User: The target is an FMN-dependent NADPH-azoreductase from Chlamydiia, possibly just one domain of it.

Target sequence: MKIMGISGSLRAHSKTSLVLKIALEKTKNWGGIPQLIELRHLNLPFCQGEKEYENYPDVAALRKSFKTADGIILATPEYHGSISGALKNALDLLHENDMEGKVVALISVLGGEMSTNALQTMRMICRHLHAWVIPDQLAIPYSFQAFDAQGNLLDVDMEARIERLVQNFVKAIQKLR

Starting minibinder, 72 residues: GEPFDEPMYRHVKKNFTEGAEDGVIHDALNSDHPEIREMGKELKEKRKGMSRKERIFLTYKIMKKLPKYDPP

Co-folded model of the target and the binder:
């Protein structure tokens, strides 16, 4: 099964992208074939409501990645109580059917204390795009103390929560497709 | 300058290990902000001469600044 993961961070050393990579790697244990999309590597215009963006081949490539995936993991930093602007713009560039029927898992990453605001925003967006967001979700607070210098999670309970999220995500894909 | 952030300090203290300290140092040294890089260098180079309490407080200062200049 094809698993597409997208990170809403534009930063080279992002905790959001790190958590997403950990989650995508775990999908391999459950039959997933992961594809990582980092928005910092794409040349995307700001959405203007157009159906096609001929001068931006990364828009068509992004849309195809969503449309061919069996499941999608959306990971975002929480910026000002919401998702990143980069992630919102990427989702705004999709055709209305590009996420239709896809199983989705949600991850948010915070520099400070726990919040689920970005997760709730992503659920609302996914509902409008006709996706199947699983009930399980993950927010990682205080993220700059969550990892060692090699990028390994320090908290075994958090590692287990990521594993459970991935397991529930893959089980949902199998049941709906 | 900024007011003491008790929830942040309590979290930093509760989760203070060598692995966590090394992770915070790594992030500070890779920060886009020169003041944060300076704090990371200070912690990395001088921690052997610091008490545990001093190391926790400097880690706390880094953790307060990182999200402002290097969002996760």
């Amino acid at each position: 099964m094809k698993i597409m993961g997208i990170s809403g961070s534009l930063r080279a050393h992002s905790k959001t992208s790190l958590v997403l990579k950990i989650a995508l790697e775990k999908t391999k244990n459950w039959g997933g074939i992961p594809q990582l999309i980092e928005l910092r590597h794409l040349n995307l215009p700001f959405c203007q409501g157009e159906k096609e963006y001929e001068n931006y081949p990364d828009v068509a490539a992004l849309r195809k990645s969503f449309k061919t995936a069996d499941g999608i993991i959306l990971a975002t930093p929480e910026y000002h109580g919401s998702i990143s602007g980069a992630l919102k713009n990427a989702l705004d560039l999709l055709h209305e059917n590009d996420m239709e029927g896809k199983v989705v898992a949600l991850i948010s990453v915070l520099g400070g204390e726990m919040s689920t605001n970005a997760l709730q925003t992503m659920r609302m967006i996914c509902r409008h795009l006709h996706a199947w967001v699983i009930p399980d979700q993950l927010a990682i607070p205080y993220s700059f103390q969550a990892f060692d210098a090699q990028g390994n999670l320090l908290d075994v309970d958090m590692e287990a929560r990521i594993e459970r999220l991935v397991q529930n995500f893959v089980k949902a894909i199998q049941k709906l497709r | 300058g900024e007011p003491f952030d008790e929830p942040m300090y309590r979290h930093v203290k509760k989760n203070f290990t060598e692995g966590a300290e090394d992770g915070v140092i790594h992030d500070a040294l890779n920060s886009d902000h020169p003041e944060i890089r300076e704090m990371g260098k200070e912690l990395k180079e001088k921690r052997k001469g610091m008490s545990r309490k001093e190391r926790i407080f400097l880690t706390y200062k880094i953790m307060k600044k990182l999200p402002k200049y290097d969002p996760p």

What is the site like?

Advisor: The target offers aromatic Tyr142 and Phe144, polar Gln145 and positively charged Arg11 and Lys15. Binder helices 1, 2 and 4 surround the stretch from Tyr142 to Gln145, while the tail reaches Arg11 and Ser14 to Thr16. All structures and binding effects here are computed, not measured, and may be mistaken.

User: Taking the start as the reference, what does D27S do?

Advisor: Predicted affinity is higher, and this mutant becomes the reference. Asp27 in helix 2 forms a salt bridge with target Lys15 and touches Phe144. Serine hydrogen-bonds to Lys15 instead, and binder Asn30 gains contact with target His13. A small neutral group may sit more comfortably beside the aromatic ring.

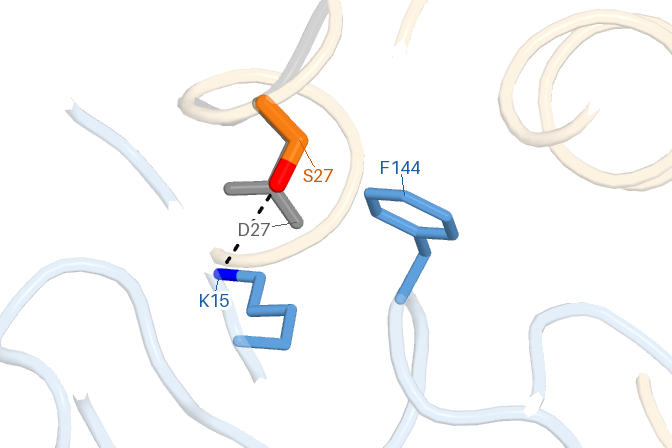
D27S near target Lys15 and Phe144, with the old side chain gray, the new one orange and target residues blue. Each close-up shows one of several predicted models, with close polar atoms joined by dashes; the text counts only contacts that most of the models share.

User: What about H11A, G19N and P71L together?

Advisor: They give lower predicted affinity, so the reference stays. Ala11 still touches target Tyr142 but lacks histidine's hydrogen bond to Gln145, which binder Ala20 also leaves. Asn19 reaches target Leu154, and Leu71 keeps Tyr79 while meeting Arg11 through a backbone hydrogen bond. The losses at Gln145 may matter, but no change is isolated.

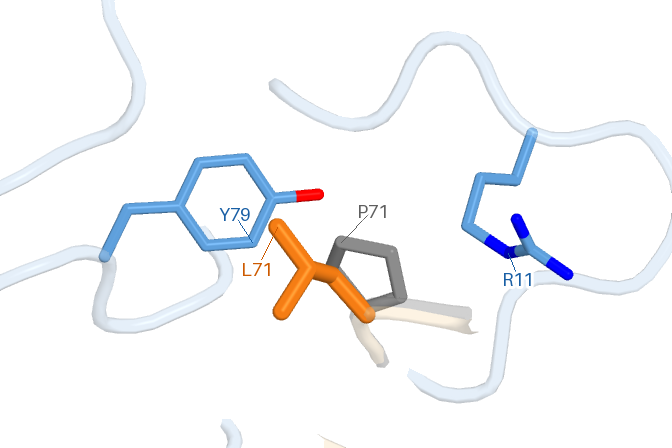
P71L with target Arg11 and Tyr79.

User: How does G23M fare?

Advisor: Predicted affinity is much lower, and no reliable binding arrangement emerges. Gly23 in helix 2 skims target Phe144 and Phe147 to Ala149, so methionine probably finds too little room.

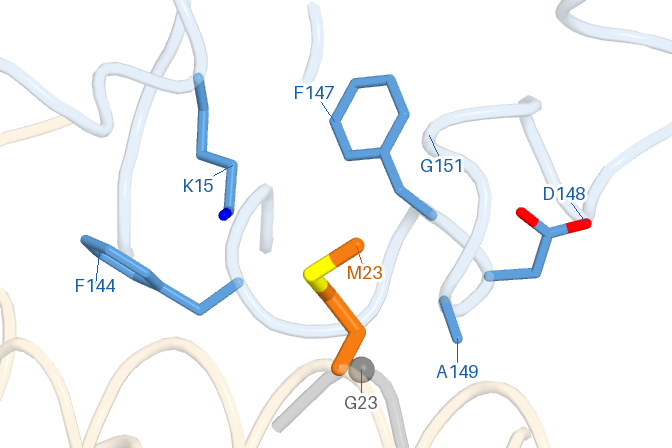
G23M near target Lys15, Phe144 and Phe147 to Ala149.

User: And F16E, G23E, L66K and P71R?

Advisor: This mutant also has far lower predicted affinity, with its placement uncertain. Charges replace Phe16, near target Gln145, the closely confined Gly23, Leu66 against target Phe144, and Pro71 against target Arg11 and Tyr79. Crowding or repulsion from Arg11 could contribute, but the effects cannot be separated.

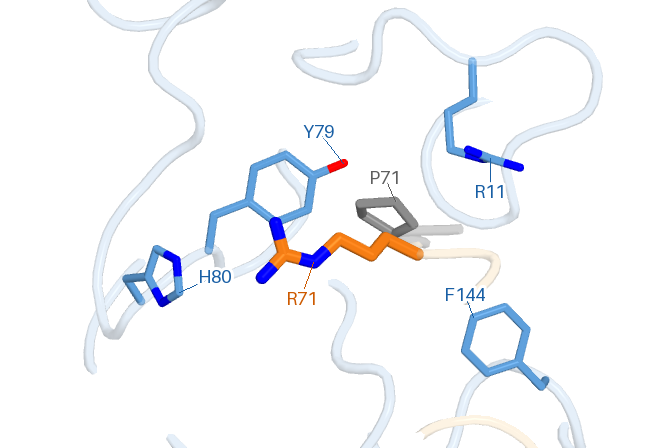
P71R with target Arg11, Tyr79, His80 and Phe144.

User: What happens with A20G?

Advisor: Predicted affinity is much lower. Ala20 rests against target Gln145, which glycine only grazes. Removing the methyl group may cost packing and also loosen helix 2.

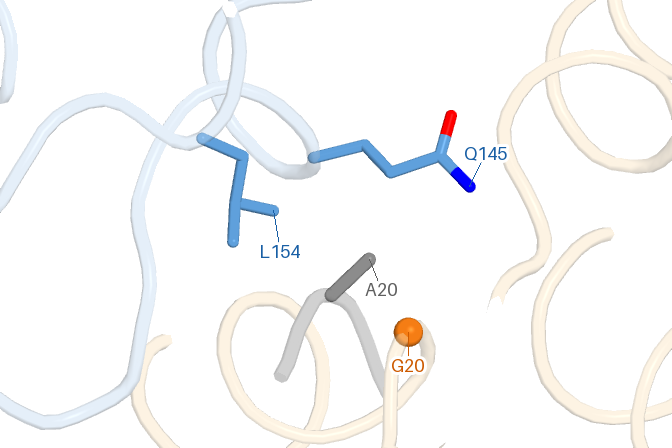
A20G beside target Gln145 and Leu154.

User: And A20S at the same position?

Advisor: Predicted affinity is essentially unchanged, and the reference keeps alanine. Serine preserves the contact with target Gln145, suggesting that a small side chain suffices, polar or not.

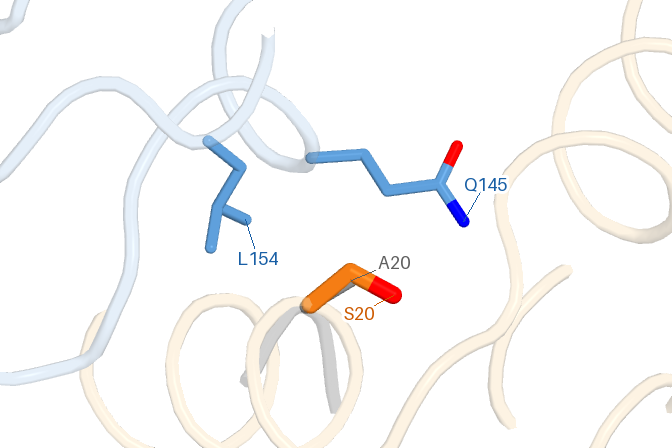
A20S beside target Gln145 and Leu154.

User: What does V12P do?

Advisor: It leaves predicted affinity far lower, without a dependable model of the complex. Val12 hydrogen-bonds to target Gln145 through its backbone. Proline lacks an amide hydrogen and may distort helix 1 at that attachment point.

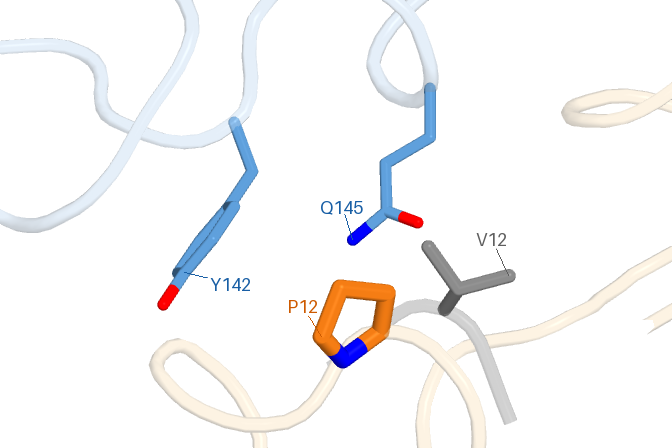
V12P near target Tyr142 and Gln145.

User: How about A20V, V24I, H26E and S27A?

Advisor: Much lower predicted affinity results, and the binder's position is unresolved. In the reference, Ala20 and Val24 touch target Gln145, His26 touches Ala149 and Ser27 bonds to Lys15. Added bulk near Gln145 or the missing serine hydroxyl could be responsible.

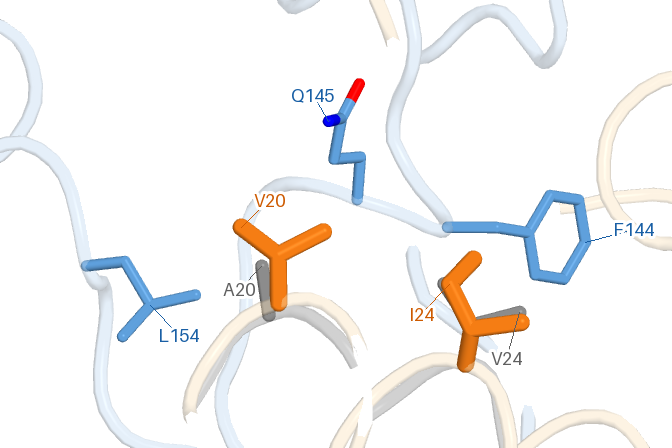
A20V and V24I with target Phe144, Gln145 and Leu154.

User: What comes of P67E?

Advisor: Predicted affinity is higher, making this the reference. Pro67 touches target Gly111 and Phe144, whereas glutamate lies along Gly111 and Gly112. Its flexible side chain may follow that loop better, or removing proline may relax helix 4.

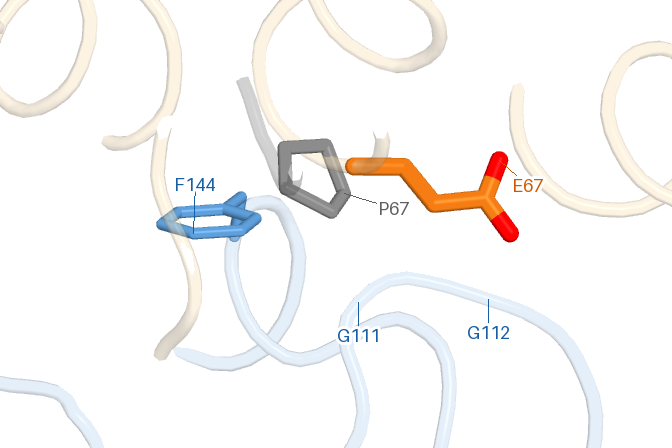
P67E with target Gly111, Gly112 and Phe144.

User: What about G23L?

Advisor: Predicted affinity is far lower. Unlike glycine, leucine presses against target Gln145, Phe147, Asp148 and Leu154, and binder Ser27 and Glu67 gain hydrogen bonds to the target backbone. However, binder Val12 and Ala20 lose their hold on Gln145, and Asn30 leaves target His13. The bulk seems to displace established contacts.

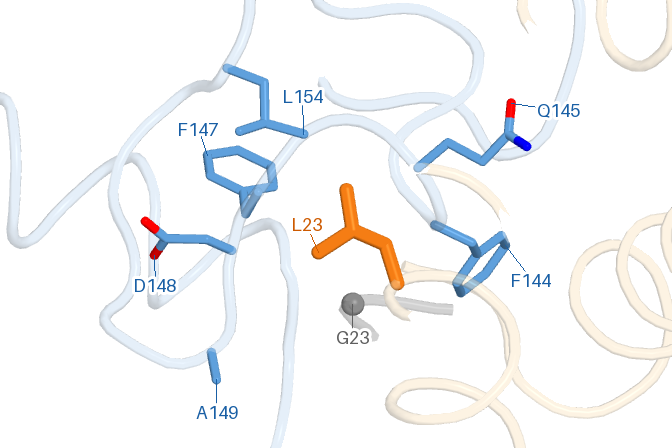
G23L among target Phe144, Gln145, Phe147, Asp148, Ala149 and Leu154.

User: And V12P, F16L, N30S and D32L?

Advisor: The combination has much lower predicted affinity. The binder shifts, losing the hydrogen bonds from positions 11 and 12 to target Gln145, Asp32's salt bridge to target Arg11, and Met63's contacts with target Tyr142 and Phe144. Leu16 and Ser30 behave like their predecessors, and new tail contacts apparently cannot compensate. V12P is harmful alone, so the others' share is unclear.

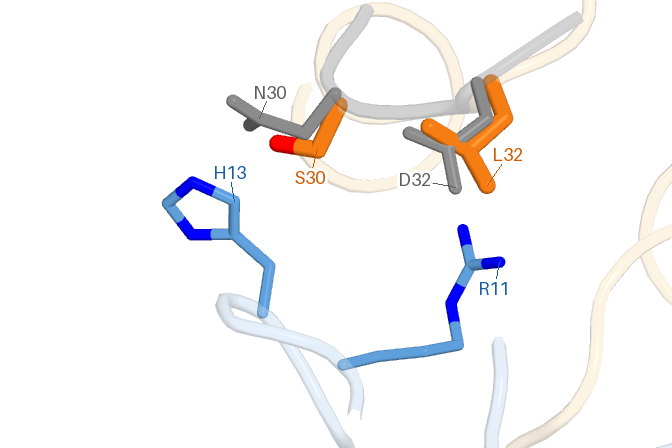
N30S and D32L near target Arg11 and His13.

User: How do P7N, G19E and N30H fare?

Advisor: With these, predicted affinity is higher, and all three enter the reference. Asn7 hydrogen-bonds to target Glu113, which proline scarcely reaches. Glu19 adds firmer contact with target Leu154, and His30 keeps target His13, although Ala20 eases away from Gln145. The added contacts plausibly help, but none earns individual credit.

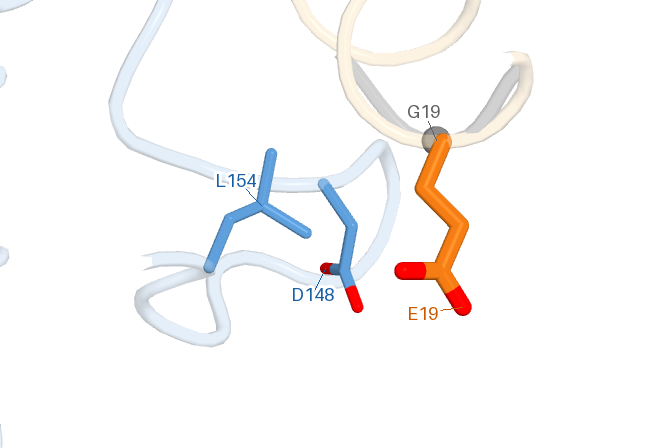
G19E beside target Asp148 and Leu154.

User: What does F16H do?

Advisor: Predicted affinity stays about level, and the change is not kept. Either ring in this binder loop only brushes target Gln145. Binder Pro71 loses a backbone hydrogen bond to target Arg11 at no evident cost.

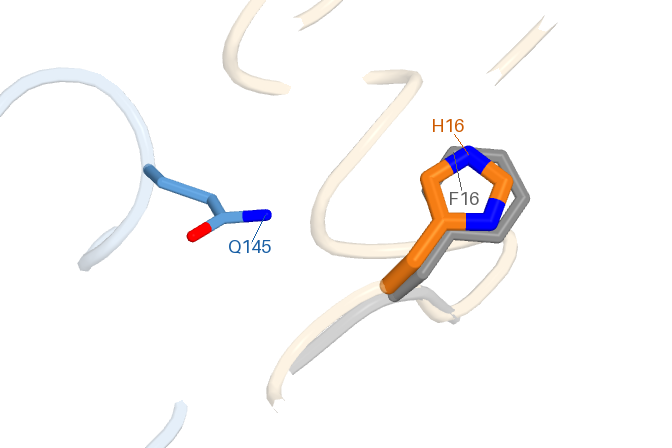
F16H near target Gln145.

User: What about N15S, V24H and P71M?

Advisor: Predicted affinity is much lower. Ser15 drops asparagine's faint contact with target Gln145, His24 still touches that residue, and Met71 retains proline's contacts. But binder His11 and Val12 lose their hydrogen bonds to Gln145, Met63 leaves target Tyr142, and binder Asp5 and Glu19 approach the like-charged target Glu113 and Asp148. The larger His24 may disturb the fit, though it is not tested alone.

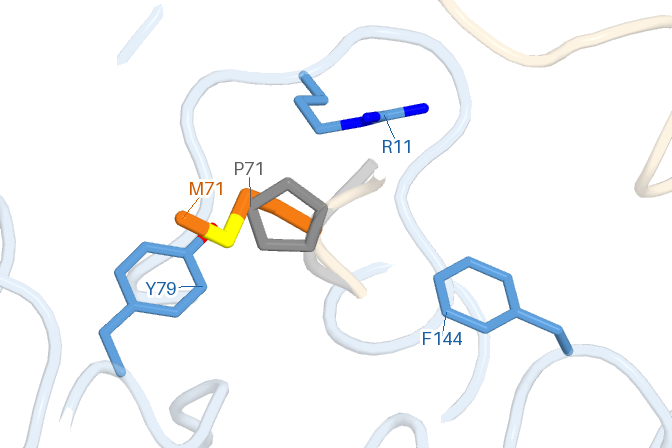
P71M with target Arg11, Tyr79 and Phe144.

User: And G23V?

Advisor: Far lower predicted affinity follows, with no trustworthy placement. Even valine seems too large for the space glycine leaves beside target Phe144 and Phe147 to Ala149.

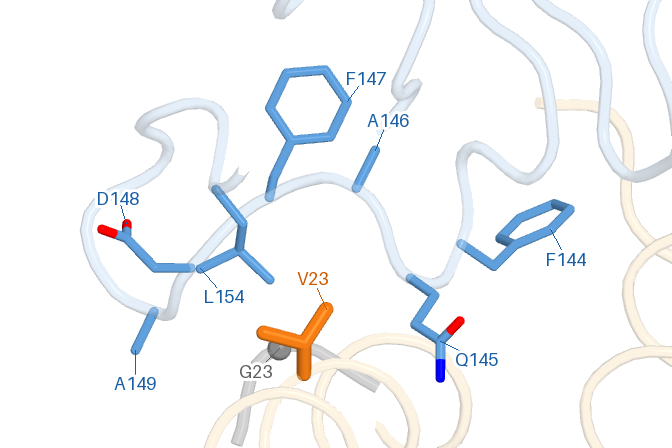
G23V beside target Phe144 to Ala149 and Leu154.

User: What happens with A20S, H26D, L58M and D70E?

Advisor: Predicted affinity is higher, so this mutant becomes the reference. The longer Glu70 keeps the salt bridge to target Arg11 and also reaches Phe144. Ser20 remains marginal, Asp26 still touches target Ala149, and position 58 makes no lasting contact. In the tail, Pro71 trades its hydrogen bond to Arg11 for packing, and Pro72 loses some contact with target Lys15. Glu70's reach is a possible explanation, but it is not isolated.

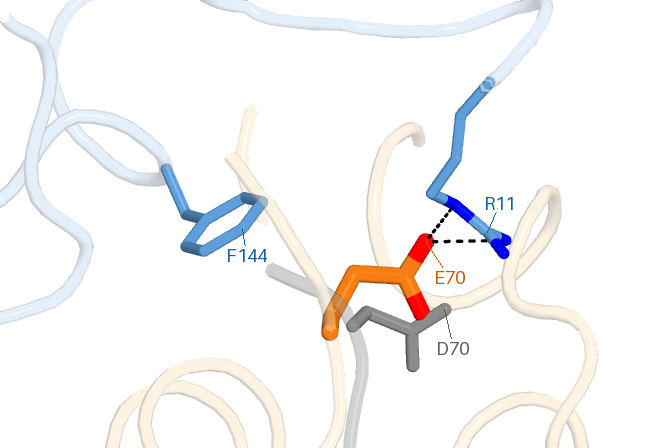
D70E with target Arg11 and Phe144.

User: How about N15A, G23V and E67F?

Advisor: Predicted affinity is much lower, and the complex cannot be modelled with confidence. Asn15 only skirts target Gln145, while Glu67 lines target Gly111 and Gly112. G23V alone could account for the drop, so little can be said about the other two.

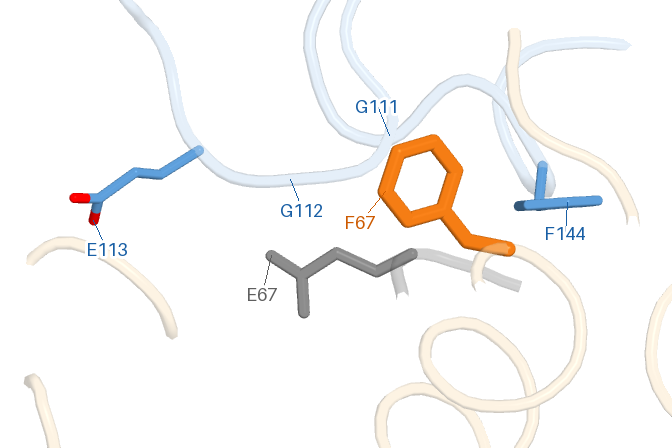
E67F with target Gly111, Gly112, Glu113 and Phe144.

User: Which design is best overall?

Advisor: The one carrying P7N, G19E, A20S, H26D, D27S, N30H, L58M, P67E and D70E. Its predicted affinity is much higher than the start's, and its interface is modelled with confidence.

Its sequence: GEPFDENMYRHVKKNFTEESEDGVIDSALHSDHPEIREMGKELKEKRKGMSRKERIFMTYKIMKKLEKYEPP

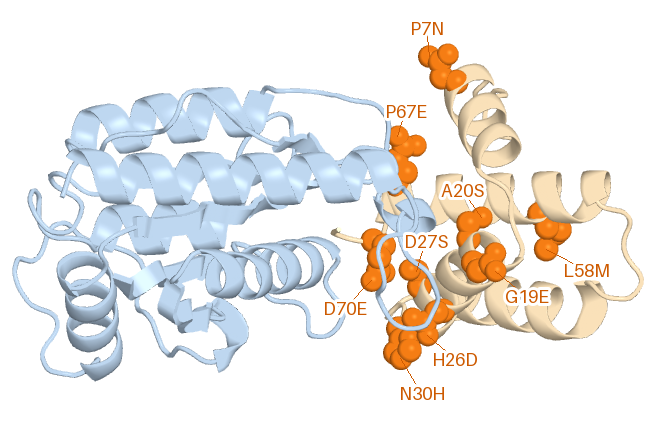
The final complex, with the target pale blue, the binder pale orange and side chains that differ from the start as orange spheres.

User: What does this target want from a binder?

Advisor: The predictions favor a close fit around target Tyr142, Phe144 and Gln145. Binder Met8, Met63 and Leu66 supply hydrophobic packing against the rings, while His11 and the Val12 backbone hydrogen-bond to Gln145, with Val24 alongside. Helix 2 does best with glycine at 23, alanine or serine at 20, and serine at 27 facing target Lys15. Glutamate suits position 67, along target Gly111 and Gly112.

The favored design also pairs acidic binder residues 32 and 70 with target Arg11, and anchors Pro72 to target Ser14 through Thr16. Asn7, Glu19 and His30 extend the rim, though their support comes only as a group. The predictions argue against bulk at 23, glycine at 20, proline at 12, and new contacts that cost the hydrogen bonds to Gln145.